User: The target is a bacterial cupin: MRPARRMWGVDDGDRIDGGTQMDPISPDLRTVANLEDGDWQALGPGESILQLDDSLRIGTGFHVYRLEPGASSTPHEHTCDEHFLVLDGDLVDHDGFRYGPGDMVMLRRGTRHNSRTETGCTIAVFIATPEVNL
The starting design is a 69-residue minibinder: MTLEERLRRLAEDKMEILARQEARMLRDVAEAGSVEEALEHYRRFQRFLVEYLRSYARSVRRIIRRAAQ

Predicted starting complex, target first:
Amino acid sequence: MRPARRMWGVDDGDRIDGGTQMDPISPDLRTVANLEDGDWQALGPGESILQLDDSLRIGTGFHVYRLEPGASSTPHEHTCDEHFLVLDGDLVDHDGFRYGPGDMVMLRRGTRHNSRTETGCTIAVFIATPEVNL
Amino acid sequence: MTLEERLRRLAEDKMEILARQEARMLRDVAEAGSVEEALEHYRRFQRFLVEYLRSYARSVRRIIRRAAQ
């Protein structure tokens, strides 16, 4: 437990050590979600998303996307560059390209694709603007 | 954003998701090779709807609770 600054008898301009300390991060400046107990939202059959920043449209910003075994994403076109990191599982694009855990991927604006998984897949995603469905 | 604005944004997103999945289901049913396959596509959509409504309700409650803080 960390004591509060400026509480214990050292007010009025005293300087204890001559050093500086940063204030704690305000609760309204910190948002945390955990993959194990986060508020996963259904996007389609076997398709879900954990949206970190709920002031953004679902599927934008930094979020985590999950496919259940045998599921496929909805075919779509990207309106900006998409960046993702495969955290777990297998993911195969419509053209046969296979991604696996640890792959950091960028798909340029204008890419049209859908993906599927055999065993299930979890990826961390950043997309600045909403995708357009095909 | 106001509470109303957040709820309106959520509603727009949820409607888009539902419309997309309904359209996907209708295509799958139309392209099915048998009655049994078509019915399975429709049942899969029904199961999605249950989870969709549950997750929507959670999102609404979360937004309302956050606004009360």
């Amino acid at each position: 437990m960390r004591p509060a600054r400026r509480m214990w008898g050292v007010d009025d301009g005293d300087r204890i050590d001559g050093g500086t300390q940063m204030d704690p991060i305000s609760p309204d400046l910190r948002t945390v979600a955990n993959l194990e107990d986060g508020d996963w939202q259904a996007l389609g059959p076997g398709e879900s998303i954990l949206q970190l920043d709920d002031s953004l449209r679902i599927g934008t910003g930094f979020h985590v996307y999950r496919l259940e075994p045998g599921a496929s994403s909805t075919p779509h076109e990207h309106t900006c560059d998409e960046h993702f990191l495969v955290l777990d599982g297998d993911l195969v694009d419509h053209d046969g390209f296979r991604y696996g855990p640890g792959d950091m991927v960028m798909l340029r604006r204008g890419t049209r694709h859908n993906s599927r998984t055999e065993t299930g897949c979890t990826i961390a995603v950043f997309i600045a603007t909403p995708e357009v469905n095909l | 954003m106001t509470l109303e604005e957040r709820l309106r944004r959520l509603a727009e997103d949820k409607m888009e998701i539902l419309a997309r999945q309904e359209a996907r289901m209708l295509r799958d049913v139309a392209e099915a090779g048998s009655v049994e396959e078509a019915l399975e596509h429709y049942r899969r959509f029904q199961r999605f709807l249950v989870e969709y409504l549950r997750s929507y309700a959670r999102s609404v409650r979360r937004i309302i609770r956050r606004a009360a803080q």

Where does it sit?

Model: Its two helices cover the target's W40–G44 strand and nearby loops. Helix 1 reaches target S55–I58 and T74, while helix 2 runs from P45 to the acidic D39 and D54. All structures and outcomes here are computed, with no experimental confirmation. Each round's swaps are made in the binder and compared with the parent sequence, the best design so far.

User: What about D13E, E16D, R24L and R58Y together?

Model: Binder D13 and E16 form salt bridges with target R57, R24 with E47, and R58 with D39. The variant is a far poorer predicted binder, with no reliable placement. Removing or resizing these charged groups probably disrupts pairing, though no single swap can be blamed.

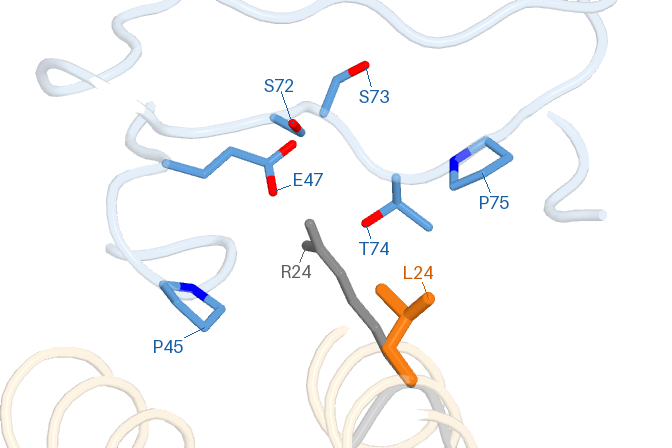
R24L overlaid on the parent's pose near target E47, S72 and T74, with the old side chain gray, the new orange and target residues blue. The close-ups each come from a single predicted structure, whose polar contacts are dashed; only those that persist from model to model count as bonds in the text.

User: And I17L, R24K and D28E?

Model: I17 rests on target L43 and I58, R24 links E47, S72 and T74, and D28 has no stable partner. This set underperforms in silico. L17 keeps only L43, and K24 and E28 hold nothing steadily. Lysine may be unable to reproduce arginine's spread of hydrogen bonds.

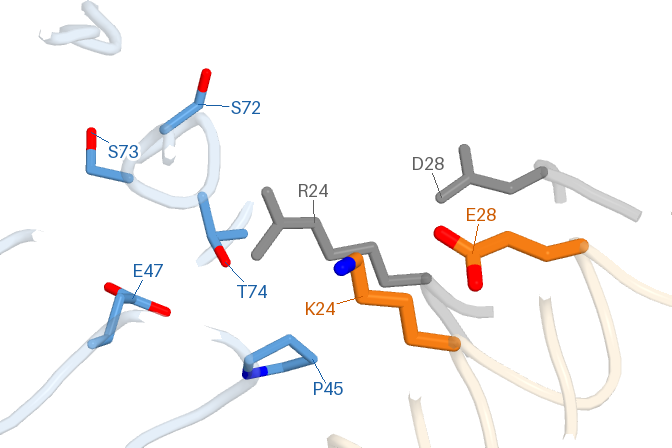
R24K and D28E, with target E47, S72 and T74.

User: What do R9M, K14Y, A19V and R47K do?

Model: R9 hydrogen-bonds to target S55's backbone and K14 to Q41; the others lack lasting contacts. Predicted binding is about unchanged. M9 lies against L56 and R57, and Y14 adds I58, perhaps offset by hydrogen bonds lost at binder S55 and S59.

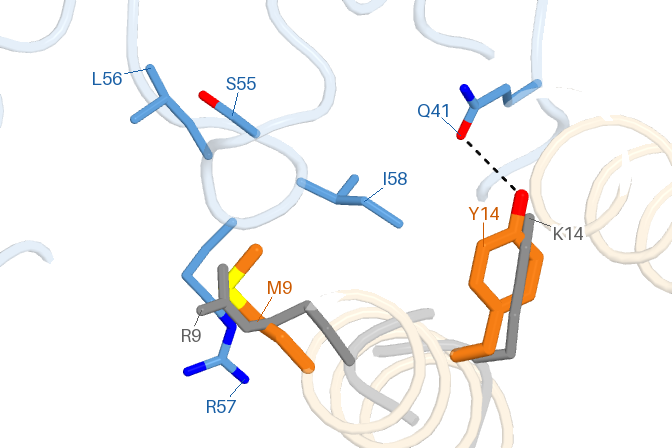
R9M and K14Y beside target Q41 and S55–I58.

User: What about F48G alone?

Model: F48 covers target A42 through P45. The variant underperforms badly in silico and finds no dependable pose. Glycine likely strips away central hydrophobic packing and may loosen the helix.

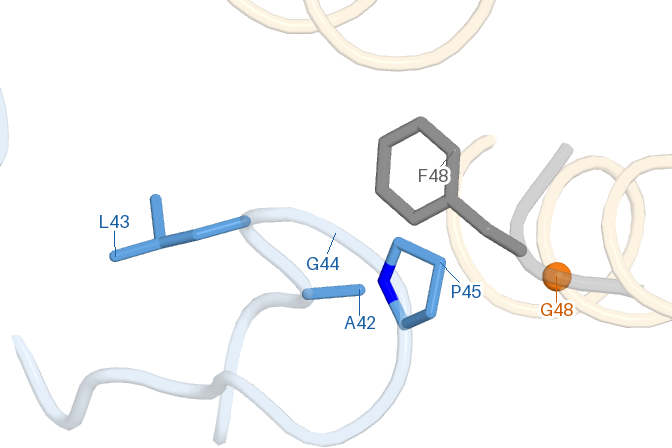
F48G facing target A42–P45.

User: And Y52L?

Model: Y52 only grazes target A42. The result is a better predicted binder and becomes the parent sequence. L52 also just brushes A42, while binder S59 gains a hydrogen bond to D39 and D13 loses its R57 salt bridge. These contacts explain little; leucine may seat the helices better.

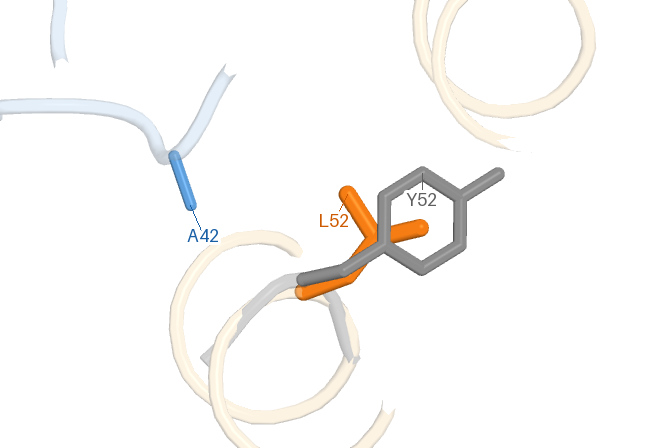
Y52L near target A42.

User: Next, R9M, S55N and I63R?

Model: R9 now leans on target R57, binder S55 hydrogen-bonds to A42's backbone, and I63 has no regular partner. The variant is level with its parent in silico. M9 spans target S55–R57, N55 adds Q41 packing, and R63 pairs with D54. Lost hydrogen bonds to T74 may cancel those gains.

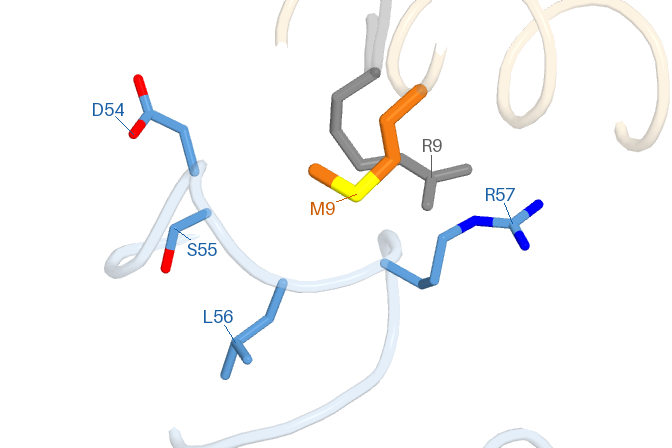
R9M alongside target D54–R57.

User: What if S55N and I63R come with R62K?

Model: Binder S55 holds A42's backbone, I63 is free, and R62 bridges target D39 and D54. This is a comparable predicted binder. N55 adds a backbone bond to W40 and R63 pairs with D39, but K62 forms neither salt bridge, suggesting an even trade.

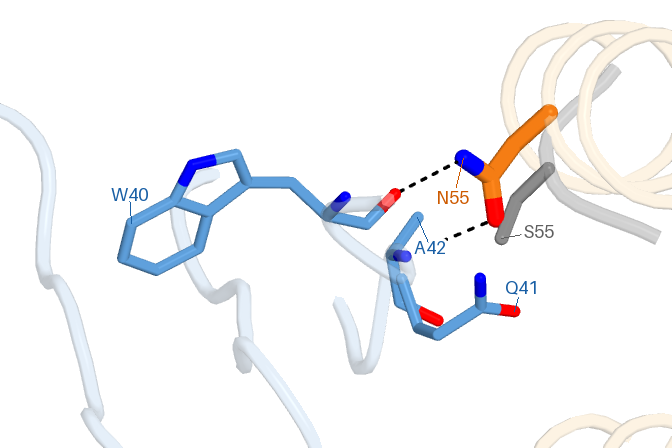
S55N next to target W40, Q41 and A42.

User: How about M1T, K14N, R20Q and Q21W?

Model: M1 touches target S55, K14 bonds to Q41, R20 lies on T74, and Q21 bonds to T74 and L43's backbone. Little changes in silico. T1 lets go, N14 retains Q41, Q20 bonds to N133, and W21 keeps the L43 bond while covering G44 and P45. Replacement contacts apparently compensate.

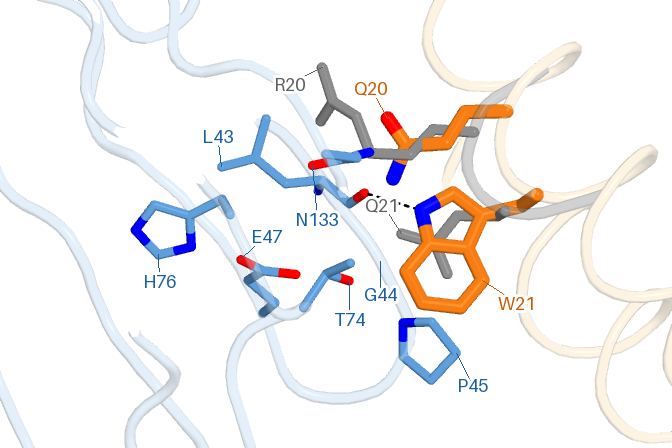
Q21W and R20Q among target L43–P45, T74 and N133.

User: And S55M by itself?

Model: The serine hydrogen-bonds to target A42's backbone. Methionine gives a poorer predicted binder. It rests on Q41 but loses that bond, so this exposed strand edge probably prefers a polar partner.

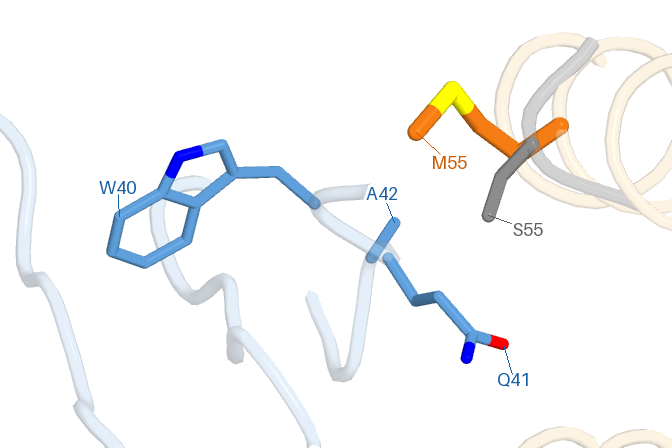
S55M opposite target W40–A42.

User: What does L52V do?

Model: L52 makes only glancing contact with target A42. The swap underperforms by a wide margin in silico. V52 has no steady contact, and binder F48 loses P45 while R24 loses E47. Valine, shorter and less suited to helices, may shift the scaffold supporting them.

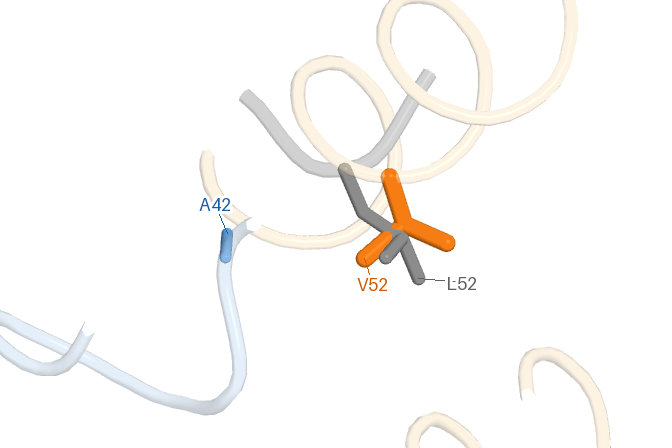
L52V near target A42.

User: What about K14Y, S55N and I63R?

Model: K14 bonds to target Q41, binder S55 to A42, and I63 is unengaged. The combination is a poorer predicted binder. Y14 adds I58, N55 adds Q41 and R63 grips D54, while binder R6 loses D54 and S59 loses D39. Each swap has appeared in a neutral set, so context seems to matter.

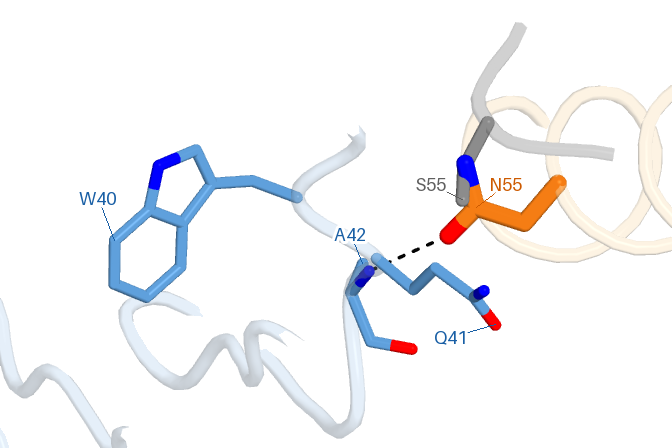
S55N beside target W40–A42.

User: And E16D, I17L, F48Y and S59G?

Model: E16 pairs with target R57, I17 contacts L43 and I58, F48 covers A42–P45, and S59 bonds to D39. Together they underperform heavily in silico. The first three replacements keep their contacts, but G59 makes none and binder S55 loses A42. Glycine may weaken the helix, though the cause is not isolated.

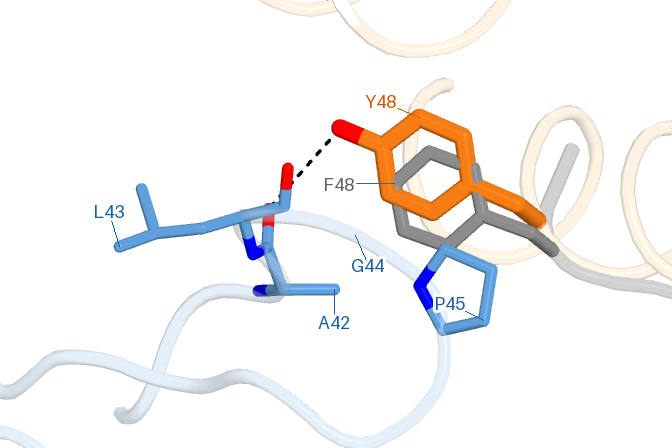
F48Y over target A42–P45.

User: What happens with E16F, E51R and I63R?

Model: E16 pairs with target R57, E51 skims A42, and I63 has no stable contact. This variant outperforms in silico and is the new parent sequence. F16 lies on R57, R51 reaches A42, G44's backbone and E68, and R63 bridges D39 and D54. Added positive charge plausibly suits this acidic surface, although I63R has not improved earlier sets.

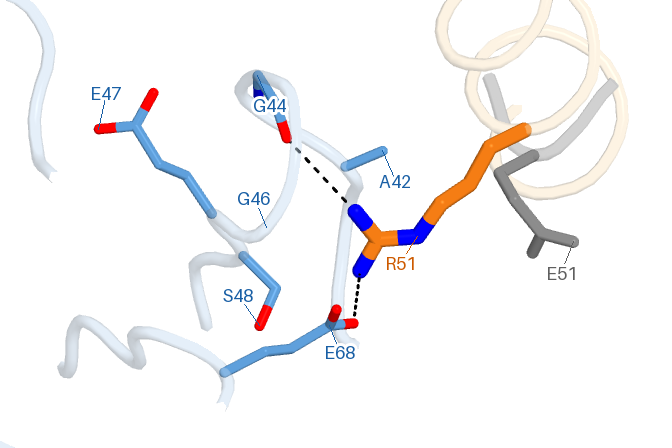
E51R with target A42, G44 and E68.

User: And S59Q alone?

Model: S59 hydrogen-bonds to target D39. The variant is a much poorer predicted binder. Q59 turns to W40's backbone and Q41, while binder S55 loses A42 and R63 loses D54. With these neighbours, the longer side chain may displace helix 2.

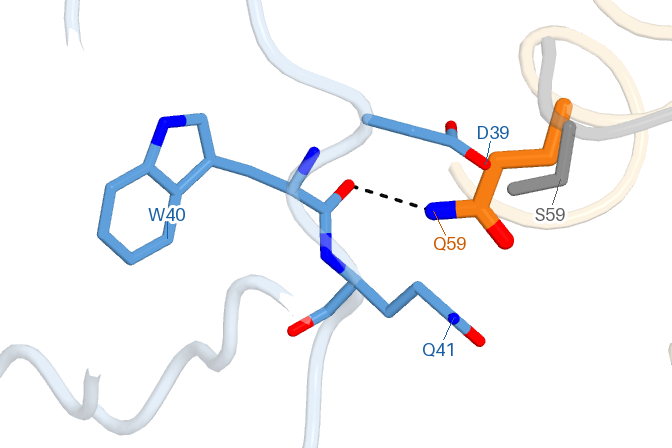
S59Q beside target D39–Q41.

User: What about S59Q with R9M, S55N and R62K?

Model: R9 bonds to the backbone of target S55, binder S55 to A42's, S59 to D39, and R62 touches D37 and D39. The set outperforms in silico and becomes the parent sequence. M9 packs along target S55–R57, N55 holds A42, and both Q59 and K62 engage D39. The accompanying swaps apparently accommodate glutamine, but none can take individual credit.

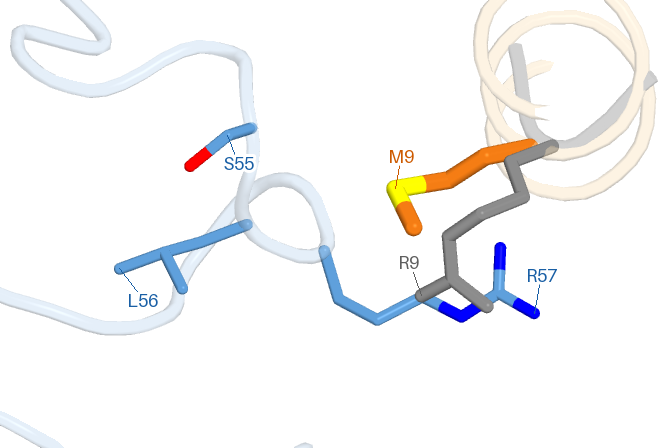
R9M by target S55–R57, with the old binder overlaid on the new pose.

User: How do K14L, I17F and Q59D fare?

Model: K14 bonds to target Q41, I17 sits on L43 and I58, and Q59 touches D39 and Q41. They yield a far poorer predicted binder. F17 keeps both partners, but L14 loses Q41, D59 scarcely reaches it, and N55 loses A42. Aspartate may also be repelled by D39.

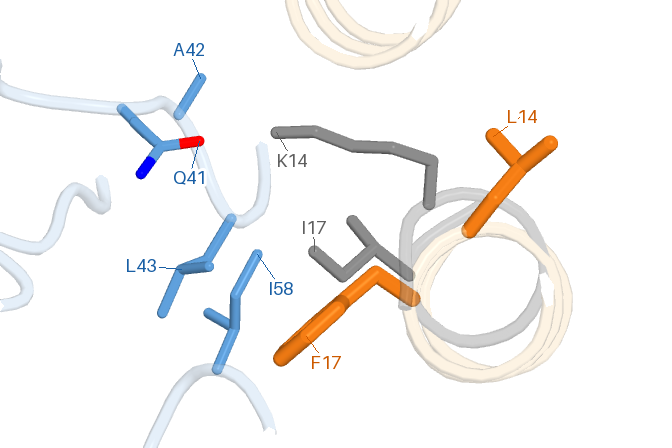
I17F and K14L near target Q41, L43 and I58.

User: And R20H, R24F, R51L and Q59K?

Model: R20 pairs with target E131, R24 with E47, R51 rests on A42, and Q59 bonds to D39. The variant underperforms severely in silico, with no trustworthy pose. Losing arginines that face acidic residues is a plausible, unisolated cause.

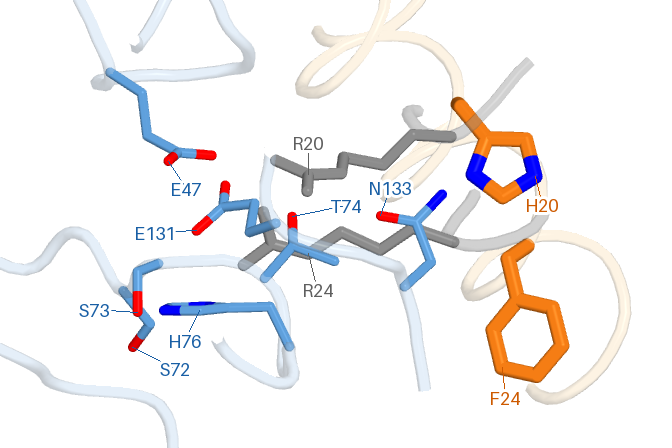
R20H and R24F overlaid on the parent's pose near target E47, T74, E131 and N133.

User: Which design comes out best overall?

Model: The one carrying R9M, E16F, E51R, Y52L, S55N, S59Q, R62K and I63R. It is a far better predicted binder than the start, with a confidently modelled interface.

Its sequence is: MTLEERLRMLAEDKMFILARQEARMLRDVAEAGSVEEALEHYRRFQRFLVRLLRNYARQVRKRIRRAAQ

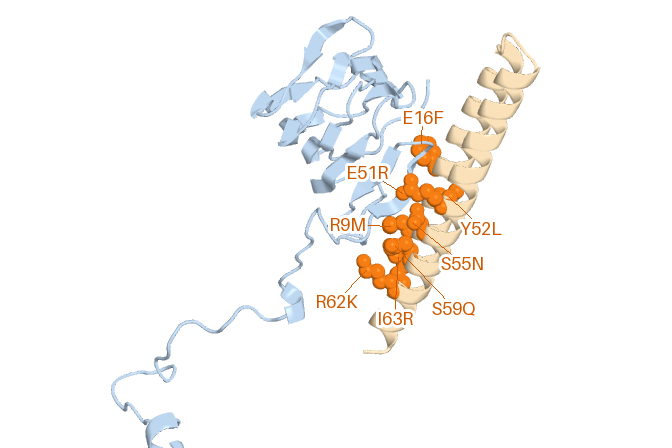
The final complex, with the target pale blue, the binder pale orange and changed side chains as orange spheres.

User: What does this target want from a binder?

Model: The predictions favor a hydrophobic centre, with binder F48 over target A42–P45, I17 on L43 and I58, and leucine at 52 in support. Along the target's D39–A42 edge, they favor hydrogen-bonding side chains at binder 14, 55 and 59.

Around that centre, the best design matches charges: binder R20 and R24 face target E131 and E47, basic residues at 58, 62, 63 and 66 meet D39 and D54, and E12 and D13 meet R57. Binder M9 packs on that same R57 loop. Much of this evidence comes from combined swaps.

The predictions argue against glycine at 48, valine at 52, methionine at 55 and glutamine at 59 without its accompanying swaps. Every set replacing R24 also underperforms in silico, so that arginine looks worth keeping.